Client: The target is a type II toxin-antitoxin system RelE/ParE family toxin from Caulobacter.

Target sequence: MPPAAVAPQARRELLAASTWISGDSPRAALRLMETFLAAADALGRNPHLGQEQPDIVRPPYRLLRLRGFPYVLAYDPSRNPPVIARVLHGARDLAEALKSL

Starting nanobody: QVQLQESGGGLVQPGGSLRLSCAASGSTVSINSMGWYRQAPGKQREPVAISYLGGDTNYAEPVKGRFTISRDNAQNKVYLQMNSLKPEDTAVYYCWLDPRNSFSASWGQGTQVTVSS

Folding the sequences together gives this model.
């Protein structure tokens, strides 16, 4: 099963997160990237791994928390492979940030 | 249900120090990323210090070398030691926790820090 694809905005957001973390800890930035890649692989195998959250993002999008980091993936499981649309810091107002999806 | 309560804010002269404390209930600090944010009047809430699960930390550029985030897992608290305080550090400081079982961020009520001569 191919891993979930990464939309251009999600790619930019992931790079921004990695750059921010790397300013203090290159090791943590590497761990973020490894965690993200593992999540993309898992979503390719199980597109419904994340959770529906209709109060935050409209269907068919689902949310998946990156373990160990305060980042949330918003992804479309109906695509083949699934598509990760956003990578957002959990401190943001996620409902507001995800309105455009 | 996670609840966060900040304390330790106050009025301090430039160059002074304060230690902020955040007591958590309904979740354990040892299994969550946690952090401190601040909001000055008329500005957006901005990150100050983040402690990741696993021990790594991140600081906003204006506070590097002056502020230190730390955890006390036994007391279920997170601290922000603020040294060499400047008037630009004046803000309401919020404790933040990234909950494992929710996508809604958990925030404290905030504690005011005022740095003024």
């Amino acid at each position: 099963m191919p891993p979930a694809a990464v939309a251009p905005q999600a790619r930019r957001e992931l790079l921004a997160a990695s750059t921010w973390i790397s300013g203090d800890s290159p090791r943590a930035a590497l761990r973020l990237m490894e965690t993200f890649l593992a999540a993309a692989d898992a979503l390719g195998r199980n597109p419904h791994l994340g959770q529906e959250q209709p109060d935050i993002v409209r269907p068919p999008y689902r949310l998946l928390r990156l373990r160990g980091f305060p980042y949330v993936l918003a992804y479309d499981p109906s695509r083949n492979p699934p598509v990760i649309a956003r990578v957002l810091h959990g401190a943001r107002d996620l409902a507001e940030a995800l309105k455009s999806l | 249900q996670v609840q966060l309560q900040e304390s330790g804010g106050g009025l301090v002269q430039p160059g002074g120090s304060l230690r902020l404390s955040c007591a958590a209930s309904g979740s354990t600090v040892s299994i969550n990323s946690m952090g401190w944010y601040r909001q000055a009047p008329g500005k957006q809430r901005e990150p100050v210090a983040i402690s990741y699960l696993g021990g790594d930390t991140n600081y906003a550029e204006p506070v590097k070398g002056r502020f230190t985030i730390s955890r006390d897992n036994a007391q279920n608290k997170v601290y922000l030691q603020m040294n060499s305080l400047k008037p630009e550090d004046t803000a309401v400081y919020y404790c933040w926790l990234d909950p494992r079982n929710s996508f809604s961020a958990s925030w404290g009520q905030g504690t005011q820090v005022t740095v003024s001569s």

Consultant: All structures and outcomes here come from computed models, evaluated at the interface, rather than from measurements.

Client: Numbering each chain sequentially, what do N58R in the nanobody's CDR2 and F103Q in CDR3 do?

Consultant: This mutant underperforms badly in silico. In the parent, N58 hydrogen-bonds to the target's D24 and W20 backbone and rests against W20 and I21, while F103 lies against the target's Q51, Q53, L63, L64, R65 and V72. The mutant has no reliable placement. Arginine may be too long, or glutamine a poor replacement for a broad nonpolar ring.

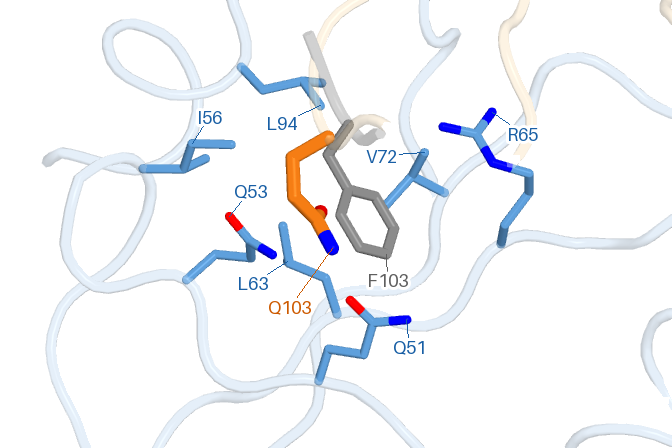
F103Q overlaid on the parent's pose near target L63, R65 and V72, with the old side chain gray, the new one orange and target residues blue. Dashes in these pictures mark polar contacts in a single prediction; the discussion ignores those that don't recur across predictions.

Client: What about N58Y with R100E in CDR3?

Consultant: The pair underperforms in silico, and its pose is uncertain. The nanobody's R100 only grazes the target's R65, and reversing its charge might seem to suit that neighbor. Tyrosine, however, puts a large ring in place of N58's compact amide. Either substitution could be responsible.

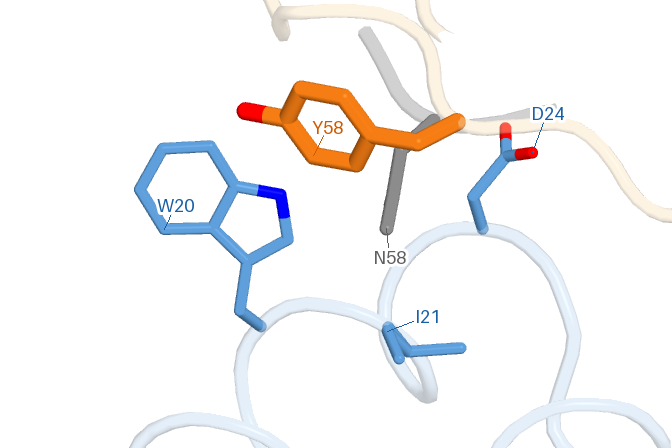
N58Y beside target W20, I21 and D24.

Client: And S33A in CDR1 with A105S in CDR3?

Consultant: This mutant outperforms in silico and becomes the parent. A33 gives up serine's hydrogen bond to the target's G68 backbone but stays against P70, and the nanobody's N32 now bonds to the backbone of G68 and F69. Meanwhile, S105 turns a marginal contact into a hydrogen bond with the target's G90 backbone. Both sites may contribute.

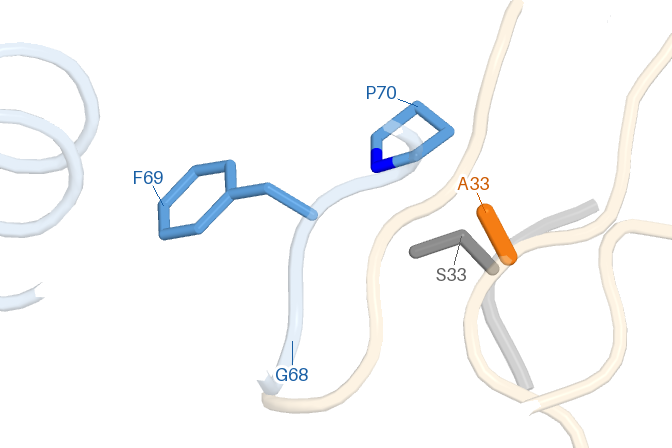
S33A beside target G68, F69 and P70.

Client: How does N58M fare with W96I in CDR3?

Consultant: It underperforms by a wide margin in silico, with no dependable pose. Methionine cannot reproduce N58's hydrogen bonds to the target's W20 and D24. The parent's W96 spans the target's P70, H89 and A91, a surface that the smaller isoleucine probably cannot cover.

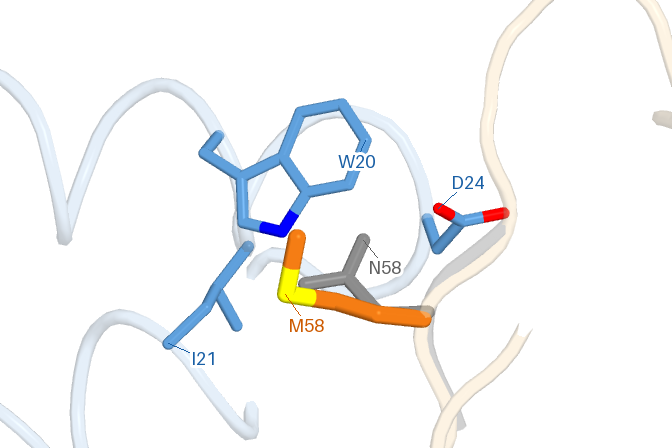
N58M overlaid on the parent's pose near target W20, I21 and D24.

Client: Suppose N58L is paired with Y59H, its CDR2 neighbor.

Consultant: That underperforms in silico. L58 touches the target's W20 and D24 but loses asparagine's hydrogen bonds and its contact with I21. H59 keeps tyrosine's backbone bond to D24, and the nanobody's P47 and I50 come against W20. The added packing seems not to repay the lost polar contacts, though histidine may also cost something.

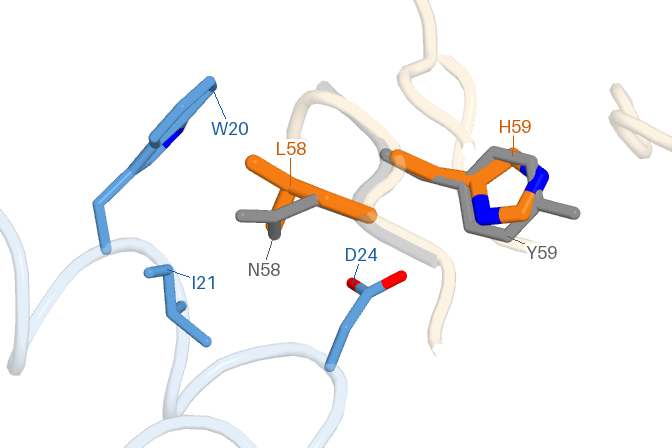
N58L and Y59H beside target W20, I21 and D24.

Client: What happens with D98G and S102M, both in CDR3?

Consultant: In silico, they underperform severely, and the model cannot settle on a pose. The parent holds the target's R65 through a salt bridge from D98 and a backbone hydrogen bond from S102, with D98 also touching P70. Glycine removes the charge and may loosen the loop, while methionine adds bulk.

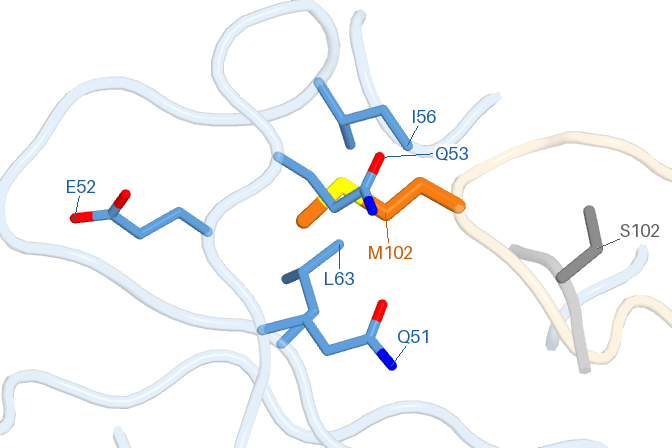
S102M overlaid on the parent's pose near target Q51, Q53 and L63.

Client: And S104K alone, in the same loop?

Consultant: It performs on a par with the parent in silico and is not kept. Neither serine nor lysine makes a lasting target contact here, which may be why the charge is tolerated. The nanobody's P47 gains contact with the target's W20, to no evident benefit.

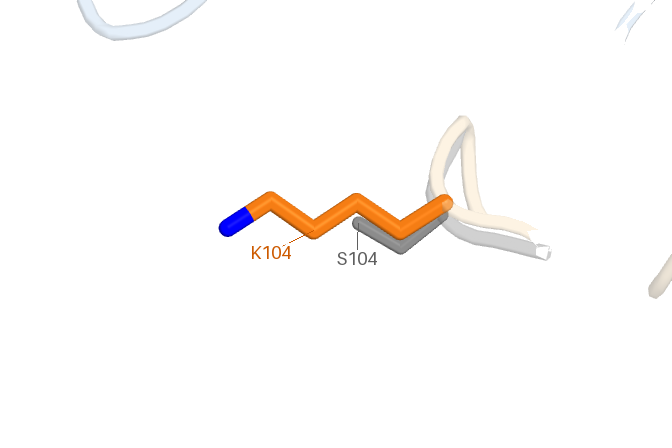
S104K, with no target residue near enough to be drawn.

Client: What comes of D56W and N58V in CDR2?

Consultant: The combination underperforms in silico. W56 reaches the target's I21, A28 and F69, but forfeits aspartate's hydrogen bond to S25 and salt bridge to R31. V58 touches W20 and D24 without hydrogen bonding. The nanobody's N32 also loses its bond to the target's G68, and A33 its contact with P70. This patch appears to value polar partners over nonpolar bulk.

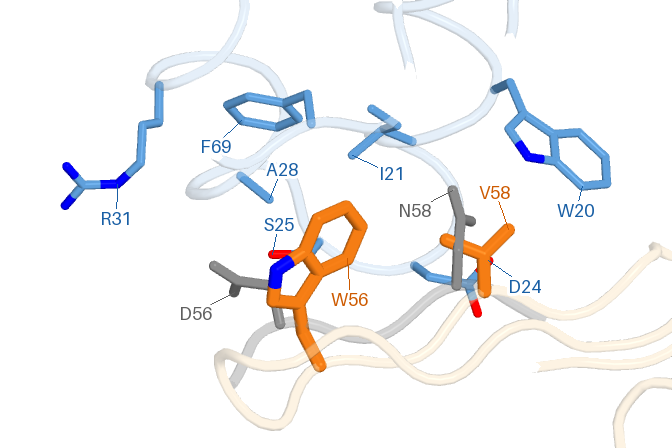
D56W and N58V among target W20, D24, S25, A28 and R31.

Client: How about N32R in CDR1 with S102M?

Consultant: This mutant underperforms heavily in silico and has no trustworthy pose. The parent's N32 bonds to the backbone of the target's G68 and F69, and arginine would bring length and positive charge near the target's R67. S102M has now featured in two large setbacks, but never alone, so its share is unclear.

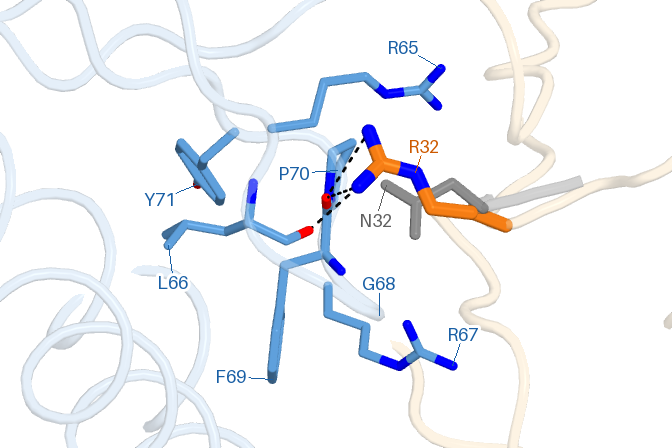
N32R beside target R67, G68 and F69.

Client: What if S104K is combined with M34V in CDR1?

Consultant: Together they outperform in silico, and both pass into the new parent. Neither position holds a steady target contact before or after, so contacts do not explain the gain. Since S104K alone is neutral, M34V or the pairing is the likely source, perhaps through an effect on how CDR1 sits.

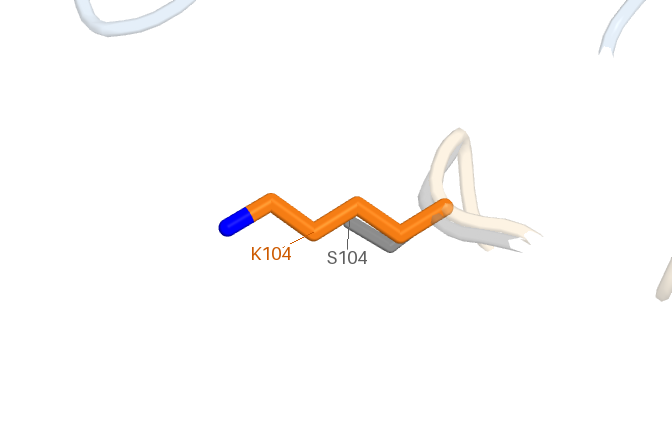
S104K, drawn without target residues because none is close.

Client: What do N32L and F103D give?

Consultant: They underperform sharply in silico. The pose shifts, and L32 touches the target's R67 and G68 without asparagine's backbone bonds. D103 makes a backbone hydrogen bond to the target's R65 but loses all of phenylalanine's packing. The nanobody's A33 and Y52 leave the target's P70, and new contacts, such as Y37 with the target's H89, apparently fail to compensate.

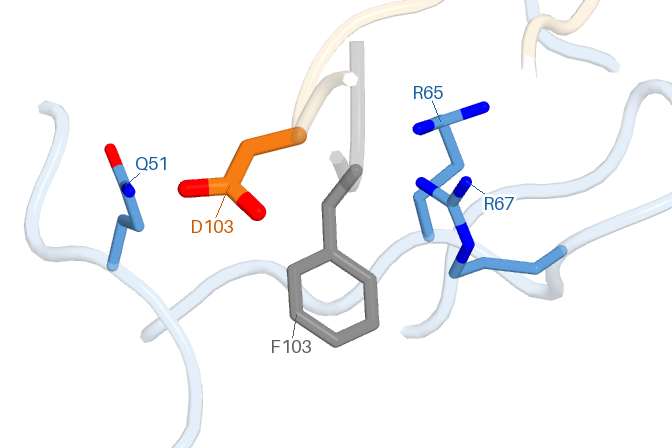
F103D near target Q51, R65 and R67, with the parent overlaid on the new pose.

Client: And T28I by itself, in CDR1?

Consultant: T28I outperforms in silico and is carried forward. Neither side chain has a persistent target contact. The nanobody's N32 even loses its bond to the target's F69 backbone, and F103 its contact with L64, so the contacts leave this gain unexplained.

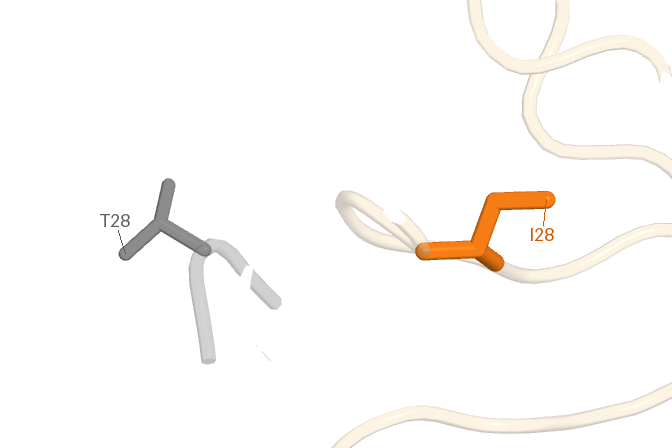
T28I, with the parent overlaid on the new pose and no target residue close enough to show.

Client: Where does Y59H land when joined by P99Y in CDR3?

Consultant: It underperforms markedly in silico. H59 keeps the backbone bond to the target's D24 and adds another hydrogen bond to it, Y99 keeps proline's backbone bond to R65, and N32 regains its bond to the target's F69. These contacts do not account for the drop. Losing proline's rigidity may matter, but Y59H also appears in an earlier setback.

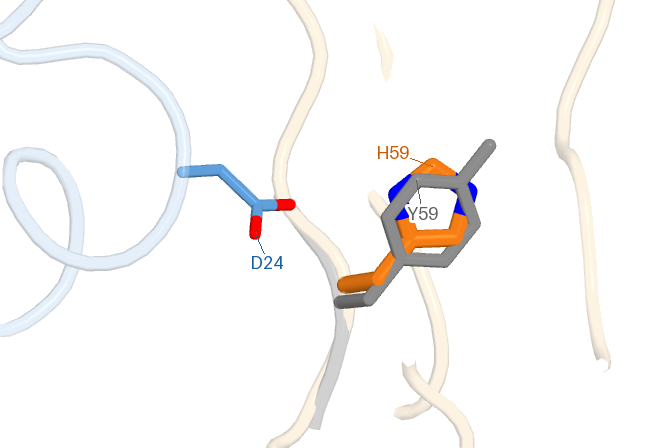
Y59H beside target D24.

Client: What about two serines, N32S and N58S?

Consultant: In silico, the mutant underperforms. S32 preserves the bond to the target's G68 backbone and the packing on G68 and F69. S58 still touches the target's W20 but loses its hydrogen bonds and its contact with I21, making it the likelier cause. The nanobody's R100 no longer sits near the target's like-charged R67, yet that relief is not enough.

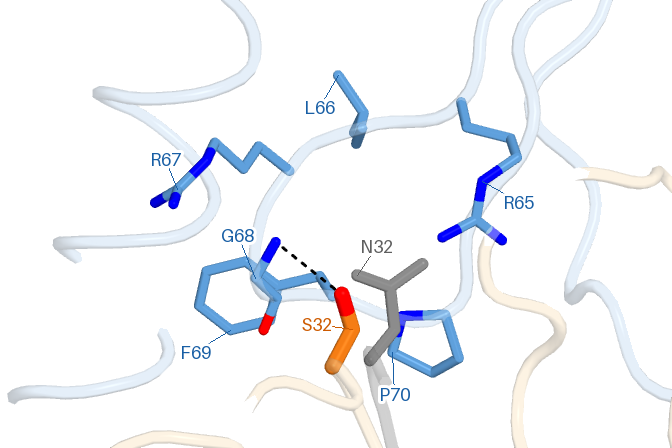
N32S beside target R67, G68 and F69.

Client: How does N58T do alone?

Consultant: It matches the parent in silico, so asparagine stays. Threonine gives up the bonds to the target's D24 and W20 backbone, but keeps one hydrogen bond to W20 and packs against W20, I21 and D24. Having both a hydroxyl and a methyl may let it do what serine and valine each do only in part.

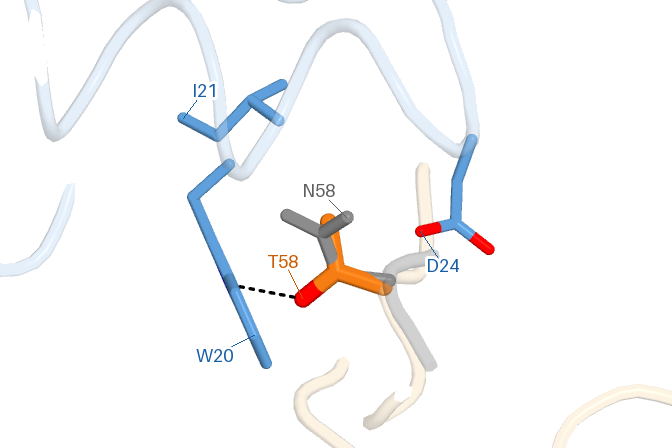
N58T beside target W20, I21 and D24.

Client: And N58F with D98E?

Consultant: That pair underperforms greatly in silico, leaving the pose unresolved. Phenylalanine offers no side-chain hydrogen bonds to the target's W20 or D24. Glutamate retains D98's charge, but its extra length could disturb the fit against the target's R65 and P70. The two effects cannot be separated.

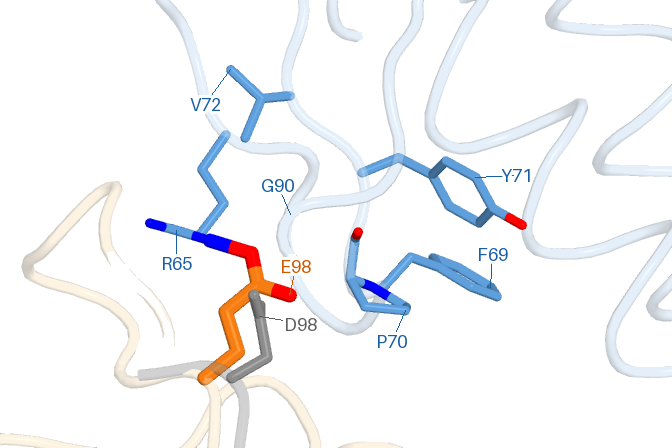
D98E near target R65, P70 and V72.

Client: Which design comes out best overall?

Consultant: The one carrying T28I, S33A, M34V, S104K and A105S. It far outperforms the starting nanobody in silico and has a confidently predicted interface, though real binding is unknown.

Final sequence: QVQLQESGGGLVQPGGSLRLSCAASGSIVSINAVGWYRQAPGKQREPVAISYLGGDTNYAEPVKGRFTISRDNAQNKVYLQMNSLKPEDTAVYYCWLDPRNSFKSSWGQGTQVTVSS

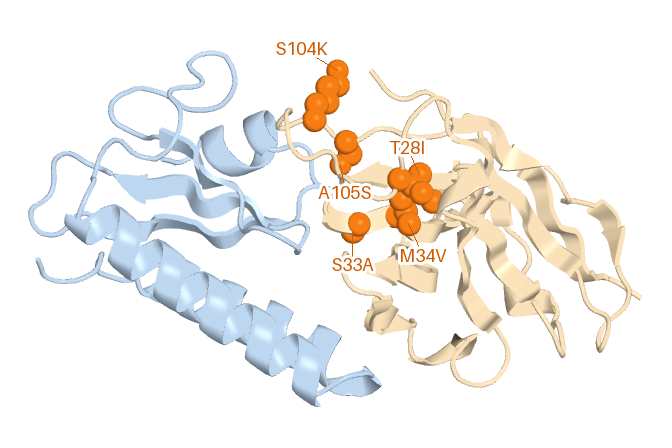
The final complex, with the target pale blue, the nanobody pale orange and side chains that differ from the start as orange spheres.

Client: So what does this target want from a binder?

Consultant: Along the target's W20 to R31 stretch, the predictions favor compact polar side chains in CDR2: asparagine or threonine at 58 for W20, and aspartate at 56 for S25, R27 and R31. The nanobody's Y52 packs against the target's I21 and P70, while Y59 and K64 engage D24.

Around the target's R65, they favor keeping D98 for the salt bridge, P99 and S102 for backbone bonds, and aromatic F103 for packing that extends to L63 and V72. W96 covers the target's P70, H89 and A91, and S105 bonds to G90. The target's G68 to P70 loop appears to suit a small polar residue at the nanobody's position 32 and alanine at 33. Away from direct contact, the models prefer I28, and V34 together with K104.

The predictions disfavor bulky or purely nonpolar residues at 58, long or nonpolar ones at 32, trading away the acid at 56 or 98, and removing the rings at 96 or 103. Those warnings come from paired substitutions, so each is an inference.